The target was a DUF2849 domain-containing protein from Hyphomicrobiales, with this sequence: MSGKRQDLQVVTANRLKDGAVVWLGAGGQWFDNINAAKVFAPEKVAEGLADAADAVSRQEIVGPDAIAVTQAGGEIVPVRLRERIRAQGPSIRPKVGRPITLFEDAA

The starting design was a 76-residue minibinder: PSKKERILIIYRRMKELADMLEKGEDVEKVIEEIKELAEELEKLGRPGGFIYEKAYEGKPKDIKQFLNYHERKVKQ

Co-folded model of the target and the binder:
Amino acid sequence: MSGKRQDLQVVTANRLKDGAVVWLGAGGQWFDNINAAKVFAPEKVAEGLADAADAVSRQEIVGPDAIAVTQAGGEIVPVRLRERIRAQGPSIRPKVGRPITLFEDAA
Amino acid sequence: PSKKERILIIYRRMKELADMLEKGEDVEKVIEEIKELAEELEKLGRPGGFIYEKAYEGKPKDIKQFLNYHERKVKQ
Repeated sequence: MSGKRQDLQVVTANRLKDGAVVWLGAGGQWFDNINAAKVFAPEKVAEGLADAADAVSRQEIVGPDAIAVTQAGGEIVPVRLRERIRAQGPSIRPKVGRPITLFEDAA
Repeated sequence: PSKKERILIIYRRMKELADMLEKGEDVEKVIEEIKELAEELEKLGRPGGFIYEKAYEGKPKDIKQFLNYHERKVKQ
């Protein structure tokens, strides 16, 4: 099963200060809109994860992860539904009352 | 008992719950208690949604990192 992954990827995390969803952009900066994210080829995503590890060490973010995306009409769209939901709304999840069903794939 | 003191008590309990989640102990009950505590944190003006999200995702180490950060900020 060593078929080459062709998925483009972006790096996401949560800002430690408020828990907001953030996306790694150029220059090691973090943005609250996925469309500002740097898009990585599979063989380059390790560079983004290294930038994210540095941000973790500076206590800026927590939980960095690379997720698969496609580009459509100038927009960056996560492949998995869970990540599309993560990217859509306000990047903050401040209320516990948000329906847990948004994460049913994680059960 | 001040607002600050109640927040710190909640953080300590949530770290205990994250440890239980990491060990796989009483996972469903642990997540429900985290939800209740996150709701109380929100009423006290502290972010709680991240903690509940990561509990549901089974990521207790992220929870502990977040709690340690915020505990330090509250104590300052």

At the outset, the binder's fourth helix lay against target Leu16, Lys17, Gln59 and Val62. Its third helix met target Asn14, Gly19 and Arg86, and its second reached target Val96. All structures and binding effects here were computed, and would need experiments to confirm them. Each candidate carried swaps in the binder and was compared with the baseline, the best design up to that point.

We began with glutamate 53 to leucine, in the third helix, which underperformed badly in silico. The glutamate had formed a salt bridge with target Arg86, and the candidate could not be placed reliably on the target. Perhaps leucine offered nothing to make up for that pairing.

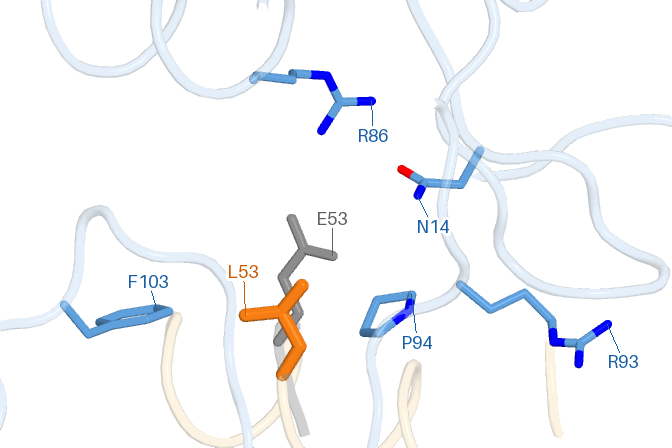
Glutamate 53 to leucine near target Arg86 and Pro94, with the old side chain gray, the new one orange and target residues blue. Dashes in these pictures mark polar contacts in a single prediction; the text goes by what most predictions agree on, which may be fewer bonds.

Lysine 35 to tyrosine with glutamine 65 to arginine gave a poorer predicted binder. Lys35 had rested on target Val96, whereas tyrosine only grazed it and Pro94. Arg65 kept target Val62 and added Val56, and the binder shifted, bringing its Glu42 and Tyr52 to target Arg93. Those gains evidently did not compensate, though neither swap could be blamed alone.

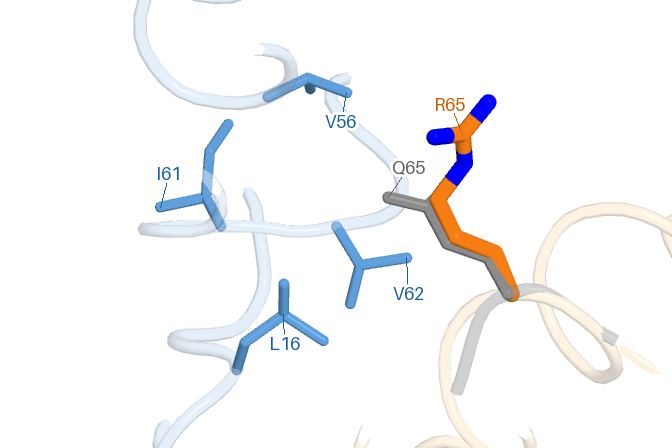
Glutamine 65 to arginine beside target Val56 and Val62.

With histidine 70 to leucine, in the fourth helix, predicted affinity was far lower. Histidine had hydrogen-bonded to the backbone of target Leu16 and Lys17. A leucine side chain cannot make such bonds, which may explain why no dependable binding mode emerged.

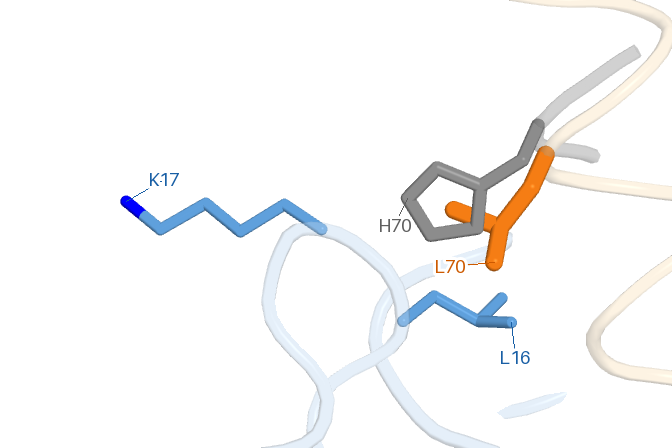
Histidine 70 to leucine beside target Leu16 and Lys17.

The next candidate combined glutamate 42 to tryptophan, proline 47 to histidine and phenylalanine 50 to leucine, and it underperformed in silico. As the binder moved, Trp42 reached target Pro94, His47 kept the loop's contact with target Asp18, and binder Lys54 hydrogen-bonded to target Asn14. The smaller Leu50 held target Asn14 and Gly19 but lost Val62, one possible cost.

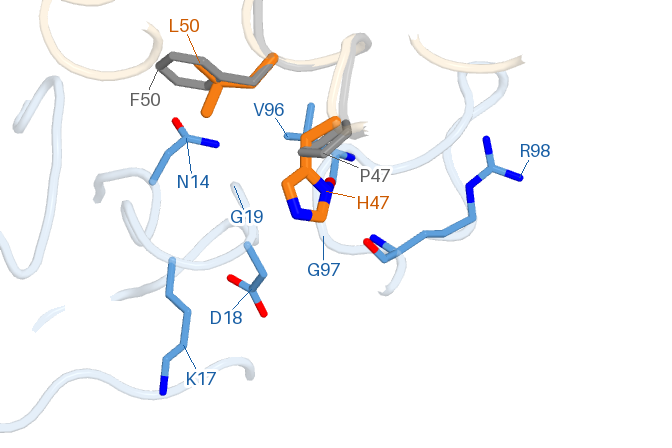
Phenylalanine 50 to leucine and proline 47 to histidine near target Asn14, Asp18 and Gly19, with the old binder overlaid on the new pose.

Glutamate 57 to valine plus aspartate 62 to lysine was expected to reduce affinity sharply. Binder Glu57 had no stable partner, while binder Asp62 had leaned on target Val62. The new complex was too uncertain to interpret, though a more positive binder might suit this arginine-bearing site poorly.

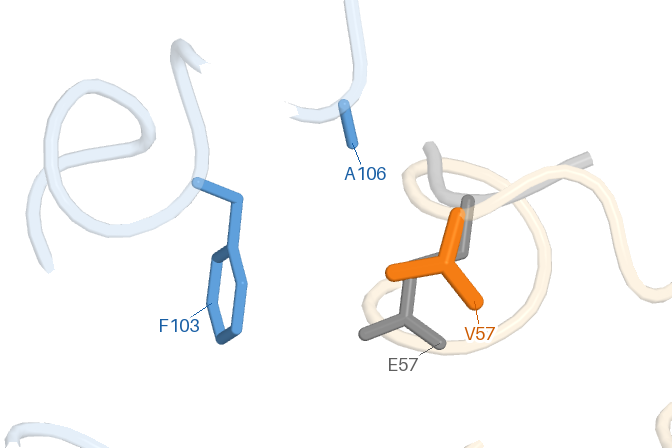
Glutamate 57 to valine near target Phe103 and Ala106, overlaid on the earlier pose.

Together, lysine 54 to leucine, tyrosine 56 to histidine and tyrosine 69 to arginine made a much poorer predicted binder. They removed a positive charge close to target Arg86, but also the Tyr69 ring that had covered target Leu16, Lys17 and Gln59. Binder Tyr56 had made no lasting contact. With no trustworthy placement, the loss of Tyr69 was only a suspect.

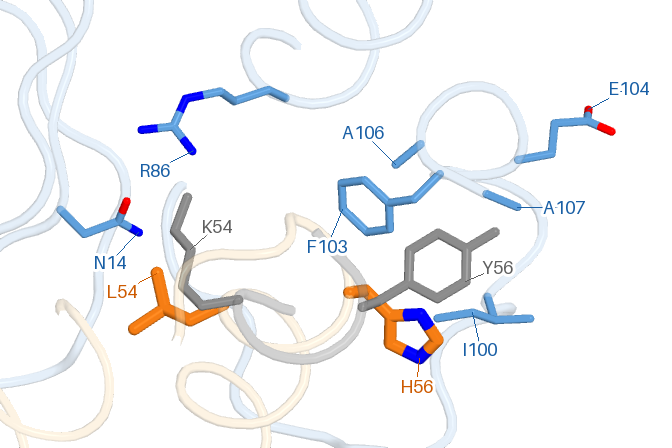
Tyrosine 56 to histidine and lysine 54 to leucine near target Arg86 and Phe103, overlaid on the earlier pose.

For proline 47 to phenylalanine, glycine 49 to leucine and tyrosine 56 to tryptophan, predicted affinity was lower. Phe47 met target Asp18 just as proline had, Leu49 merely brushed target Ser91 and Ile92, and Trp56 found no partner. The binder shifted, with apparently little to show for the added bulk.

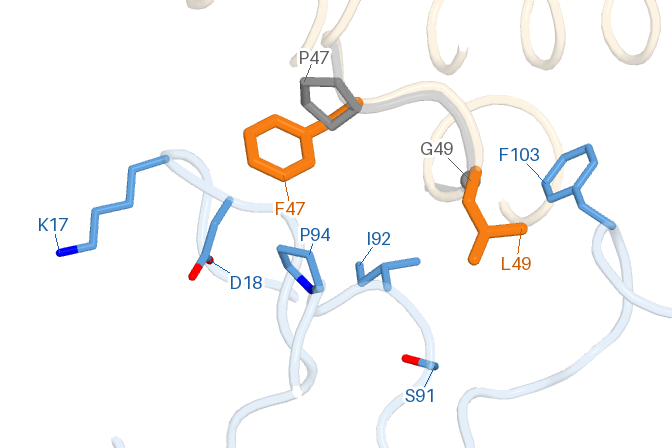
Proline 47 to phenylalanine and glycine 49 to leucine near target Asp18, Ser91 and Ile92, with the old binder overlaid on the new pose.

A candidate with lysine 35 to leucine, glutamate 42 to glutamine and phenylalanine 50 to tyrosine greatly underperformed in silico. It had no convincing bound arrangement. The first two positions had faced target Val96, and Phe50 had nestled among target Asn14, Gly19 and Val62. An extra hydroxyl might fit poorly there, but that swap was not isolated.

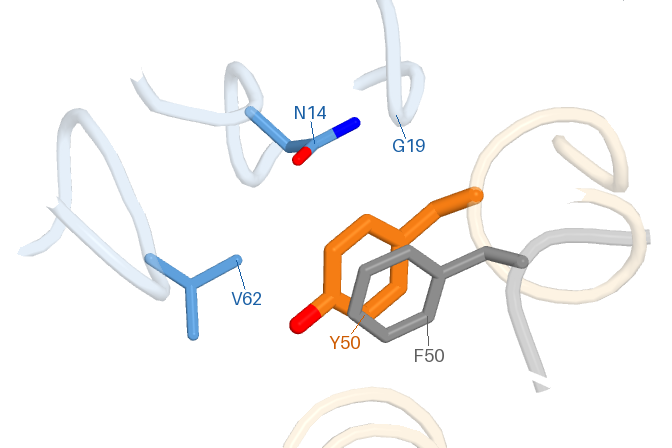
Phenylalanine 50 to tyrosine among target Asn14, Gly19 and Val62.

Glutamate 53 to tryptophan outperformed the starting design in silico and became the baseline. It traded the salt bridge to target Arg86 for packing against target Pro99 and a hydrogen bond to the backbone of target Lys95. The binder also moved, letting its Glu57 lie against target Arg82 and form a salt bridge. Unlike leucine, tryptophan offers both a broad ring and a hydrogen-bond donor, which plausibly made the trade worthwhile.

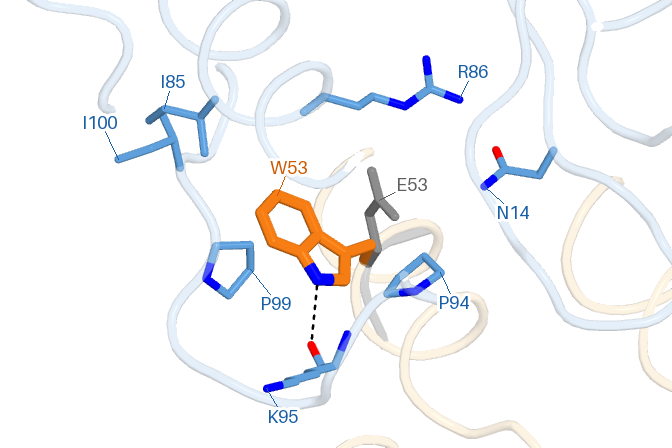
Glutamate 53 to tryptophan near target Arg86, Lys95 and Pro99.

On that background, glutamate 42 to arginine was expected to reduce affinity. This second-helix glutamate had by now settled against target Val96, hydrogen-bonding to its backbone, whereas arginine only skimmed target Glu104. The binder shifted and its Glu57 lost target Arg82, so the damage probably extended beyond the swap itself.

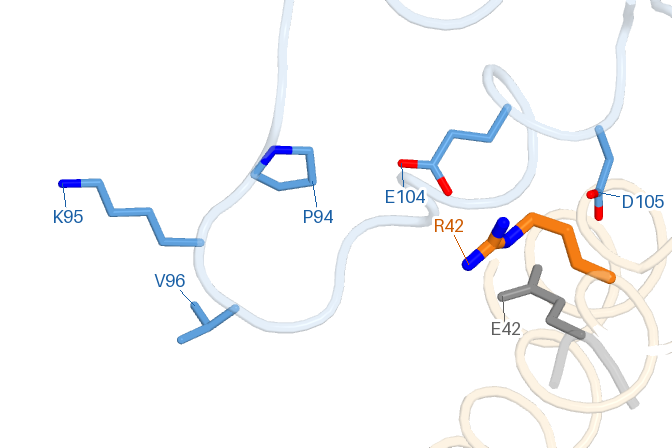
Glutamate 42 to arginine near target Val96 and Glu104.

Tryptophan 53 to alanine with phenylalanine 66 to histidine left predicted affinity far lower. Alanine removed the ring that had engaged target Lys95 and Pro99, while histidine put a more polar group where phenylalanine had met target Leu16 and Gly19. Either could explain why the binder had no well-defined position.

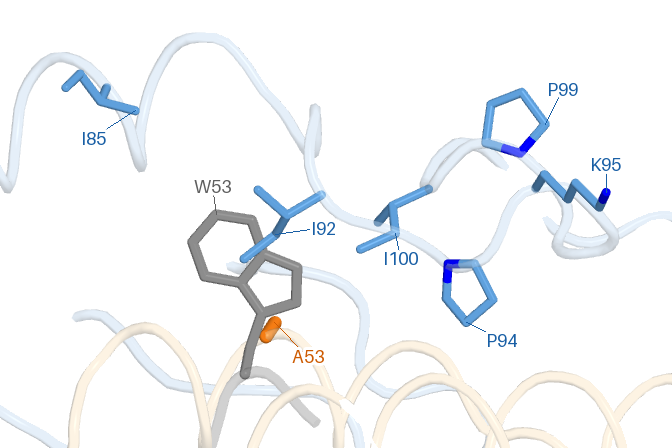
Tryptophan 53 to alanine near target Lys95 and Pro99.

Phenylalanine 66 to isoleucine gave a better predicted binder and was carried forward with Trp53. This fourth-helix position kept target Leu16 and exchanged target Gly19 for Val62. A branched aliphatic side chain may have fitted better between those hydrophobic residues, even though binder Phe50 lost its packing with target Val62, as did binder Glu57 with target Arg82.

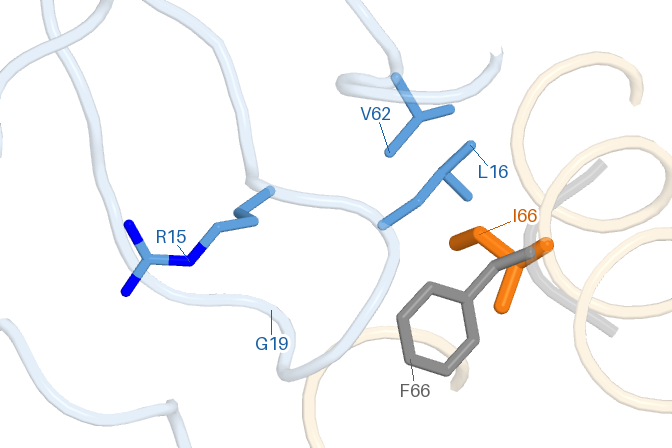
Phenylalanine 66 to isoleucine among target Leu16, Gly19 and Val62.

Alanine 38 to serine, glycine 48 to alanine and lysine 73 to glutamate were together expected to enhance affinity, and all joined the baseline. The contacts did not explain why. Before and after, binder positions 38 and 48 scarcely reached target Val96, and position 73 had no consistent partner.

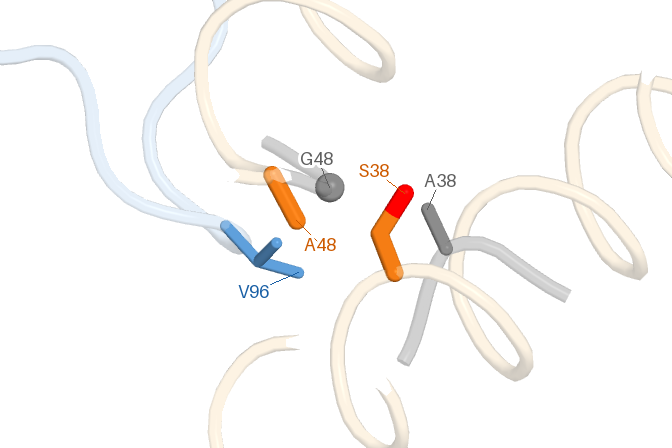
Alanine 38 to serine and glycine 48 to alanine near target Val96.

Tyrosine 69 to methionine produced a far poorer predicted binder. The ring had spanned target Leu16, Lys17 and Gln59, but methionine retained only Leu16. Binder His70 also stopped packing against target Lys17, although binder Phe50 gained target Asp18. This patch seemed to need tyrosine's broad, rigid face.

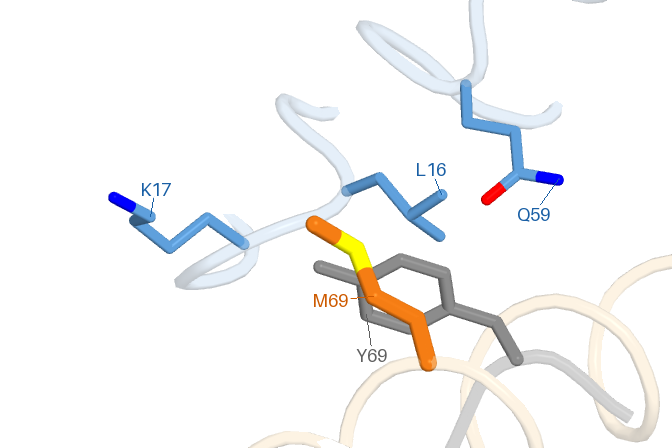
Tyrosine 69 to methionine beside target Leu16, Lys17 and Gln59.

With glycine 49 to alanine and glutamate 57 to aspartate, both in the third helix, predicted affinity was higher, and both swaps were kept. Glycine had hovered at the edge of target residues 94 to 96, whereas alanine sat against target Pro90 and Ser91. The shorter Asp57 preserved the salt bridge to target Arg82. Meanwhile, the binder's second helix moved from target Val96 to Ile92. A small, helix-favoring side chain at 49 may have encouraged this seating, but the two swaps could not be separated.

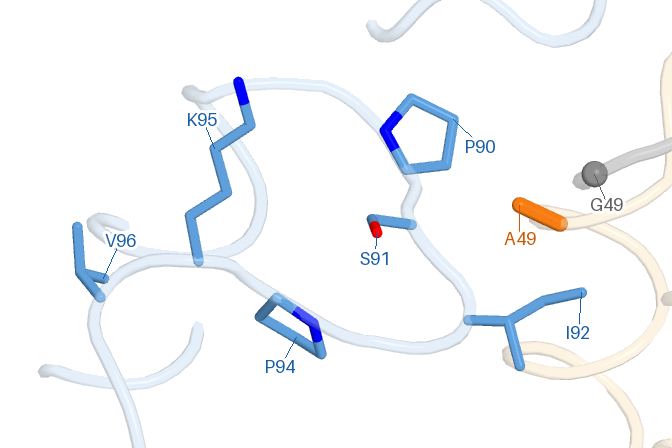
Glycine 49 to alanine near target Pro90, Ser91 and Ile92.

Tyrosine 56 to phenylalanine left predicted affinity essentially unchanged, so the baseline kept tyrosine. Its hydroxyl had hydrogen-bonded to the backbone of target Phe103, while phenylalanine packed against that residue instead. Binder Lys35 also no longer sat near the like-charged target Arg93. These differences seemed to balance out.

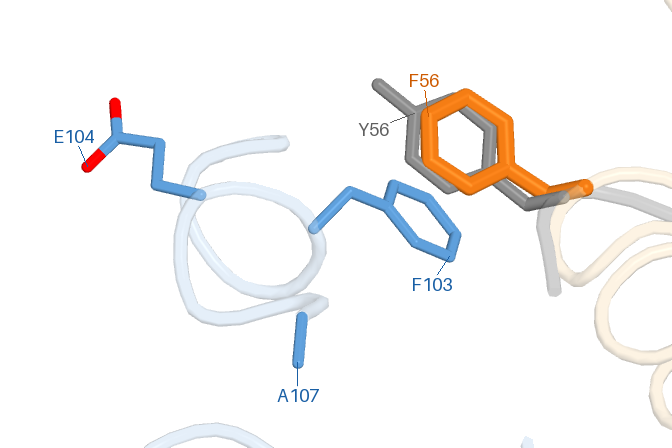
Tyrosine 56 to phenylalanine near target Phe103, Glu104 and Ala107.

The best design therefore carried Ser38, Ala48, Ala49, Trp53, Asp57, Ile66 and Glu73. It far outperformed the start in silico, with a confidently modelled interface, and its sequence was: PSKKERILIIYRRMKELADMLEKGEDVEKVIEEIKELSEELEKLGRPAAFIYWKAYDGKPKDIKQILNYHEREVKQ

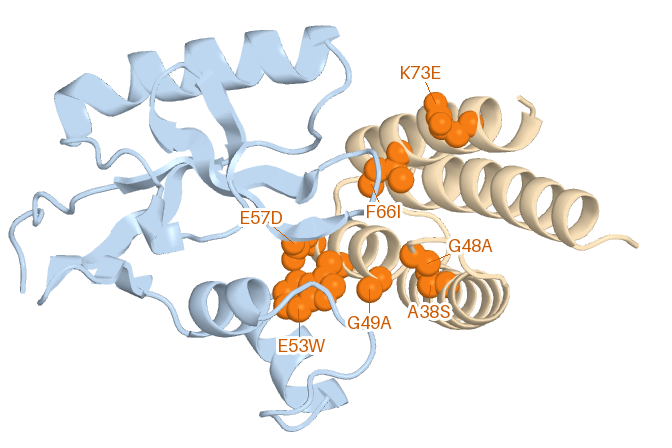
The final complex, with the target pale blue, the binder pale orange and side chains that differ from the start as orange spheres.

So what did this target want from a binder? On the fourth helix, the predictions favored a branched hydrophobic residue at 66 against target Leu16 and Val62, tyrosine at 69 across target Leu16, Lys17 and Gln59, and a histidine at 70 able to hydrogen-bond to the target backbone.

On the third helix, they favored tryptophan at 53, which ended up against target Arg86 and Pro90, hydrogen-bonded to the backbone of target Ser91. Evidence from combined swaps also supported a small alanine at 49, phenylalanine at 50 over target Asn14 and Gly19, and an acid at 57 facing target Arg82. Position 56 accepted tyrosine or phenylalanine. On the second helix, binder Glu39 and Glu42 lay against target Ile92, with Glu39 also pairing with target Arg93.

The predictions argued against leucine at 53 or 70, methionine at 69 and arginine at 42, and more tentatively against extra bulk around 47 and 49. Overall, they favored close packing joined to polar contacts, particularly hydrogen bonds to the target's backbone.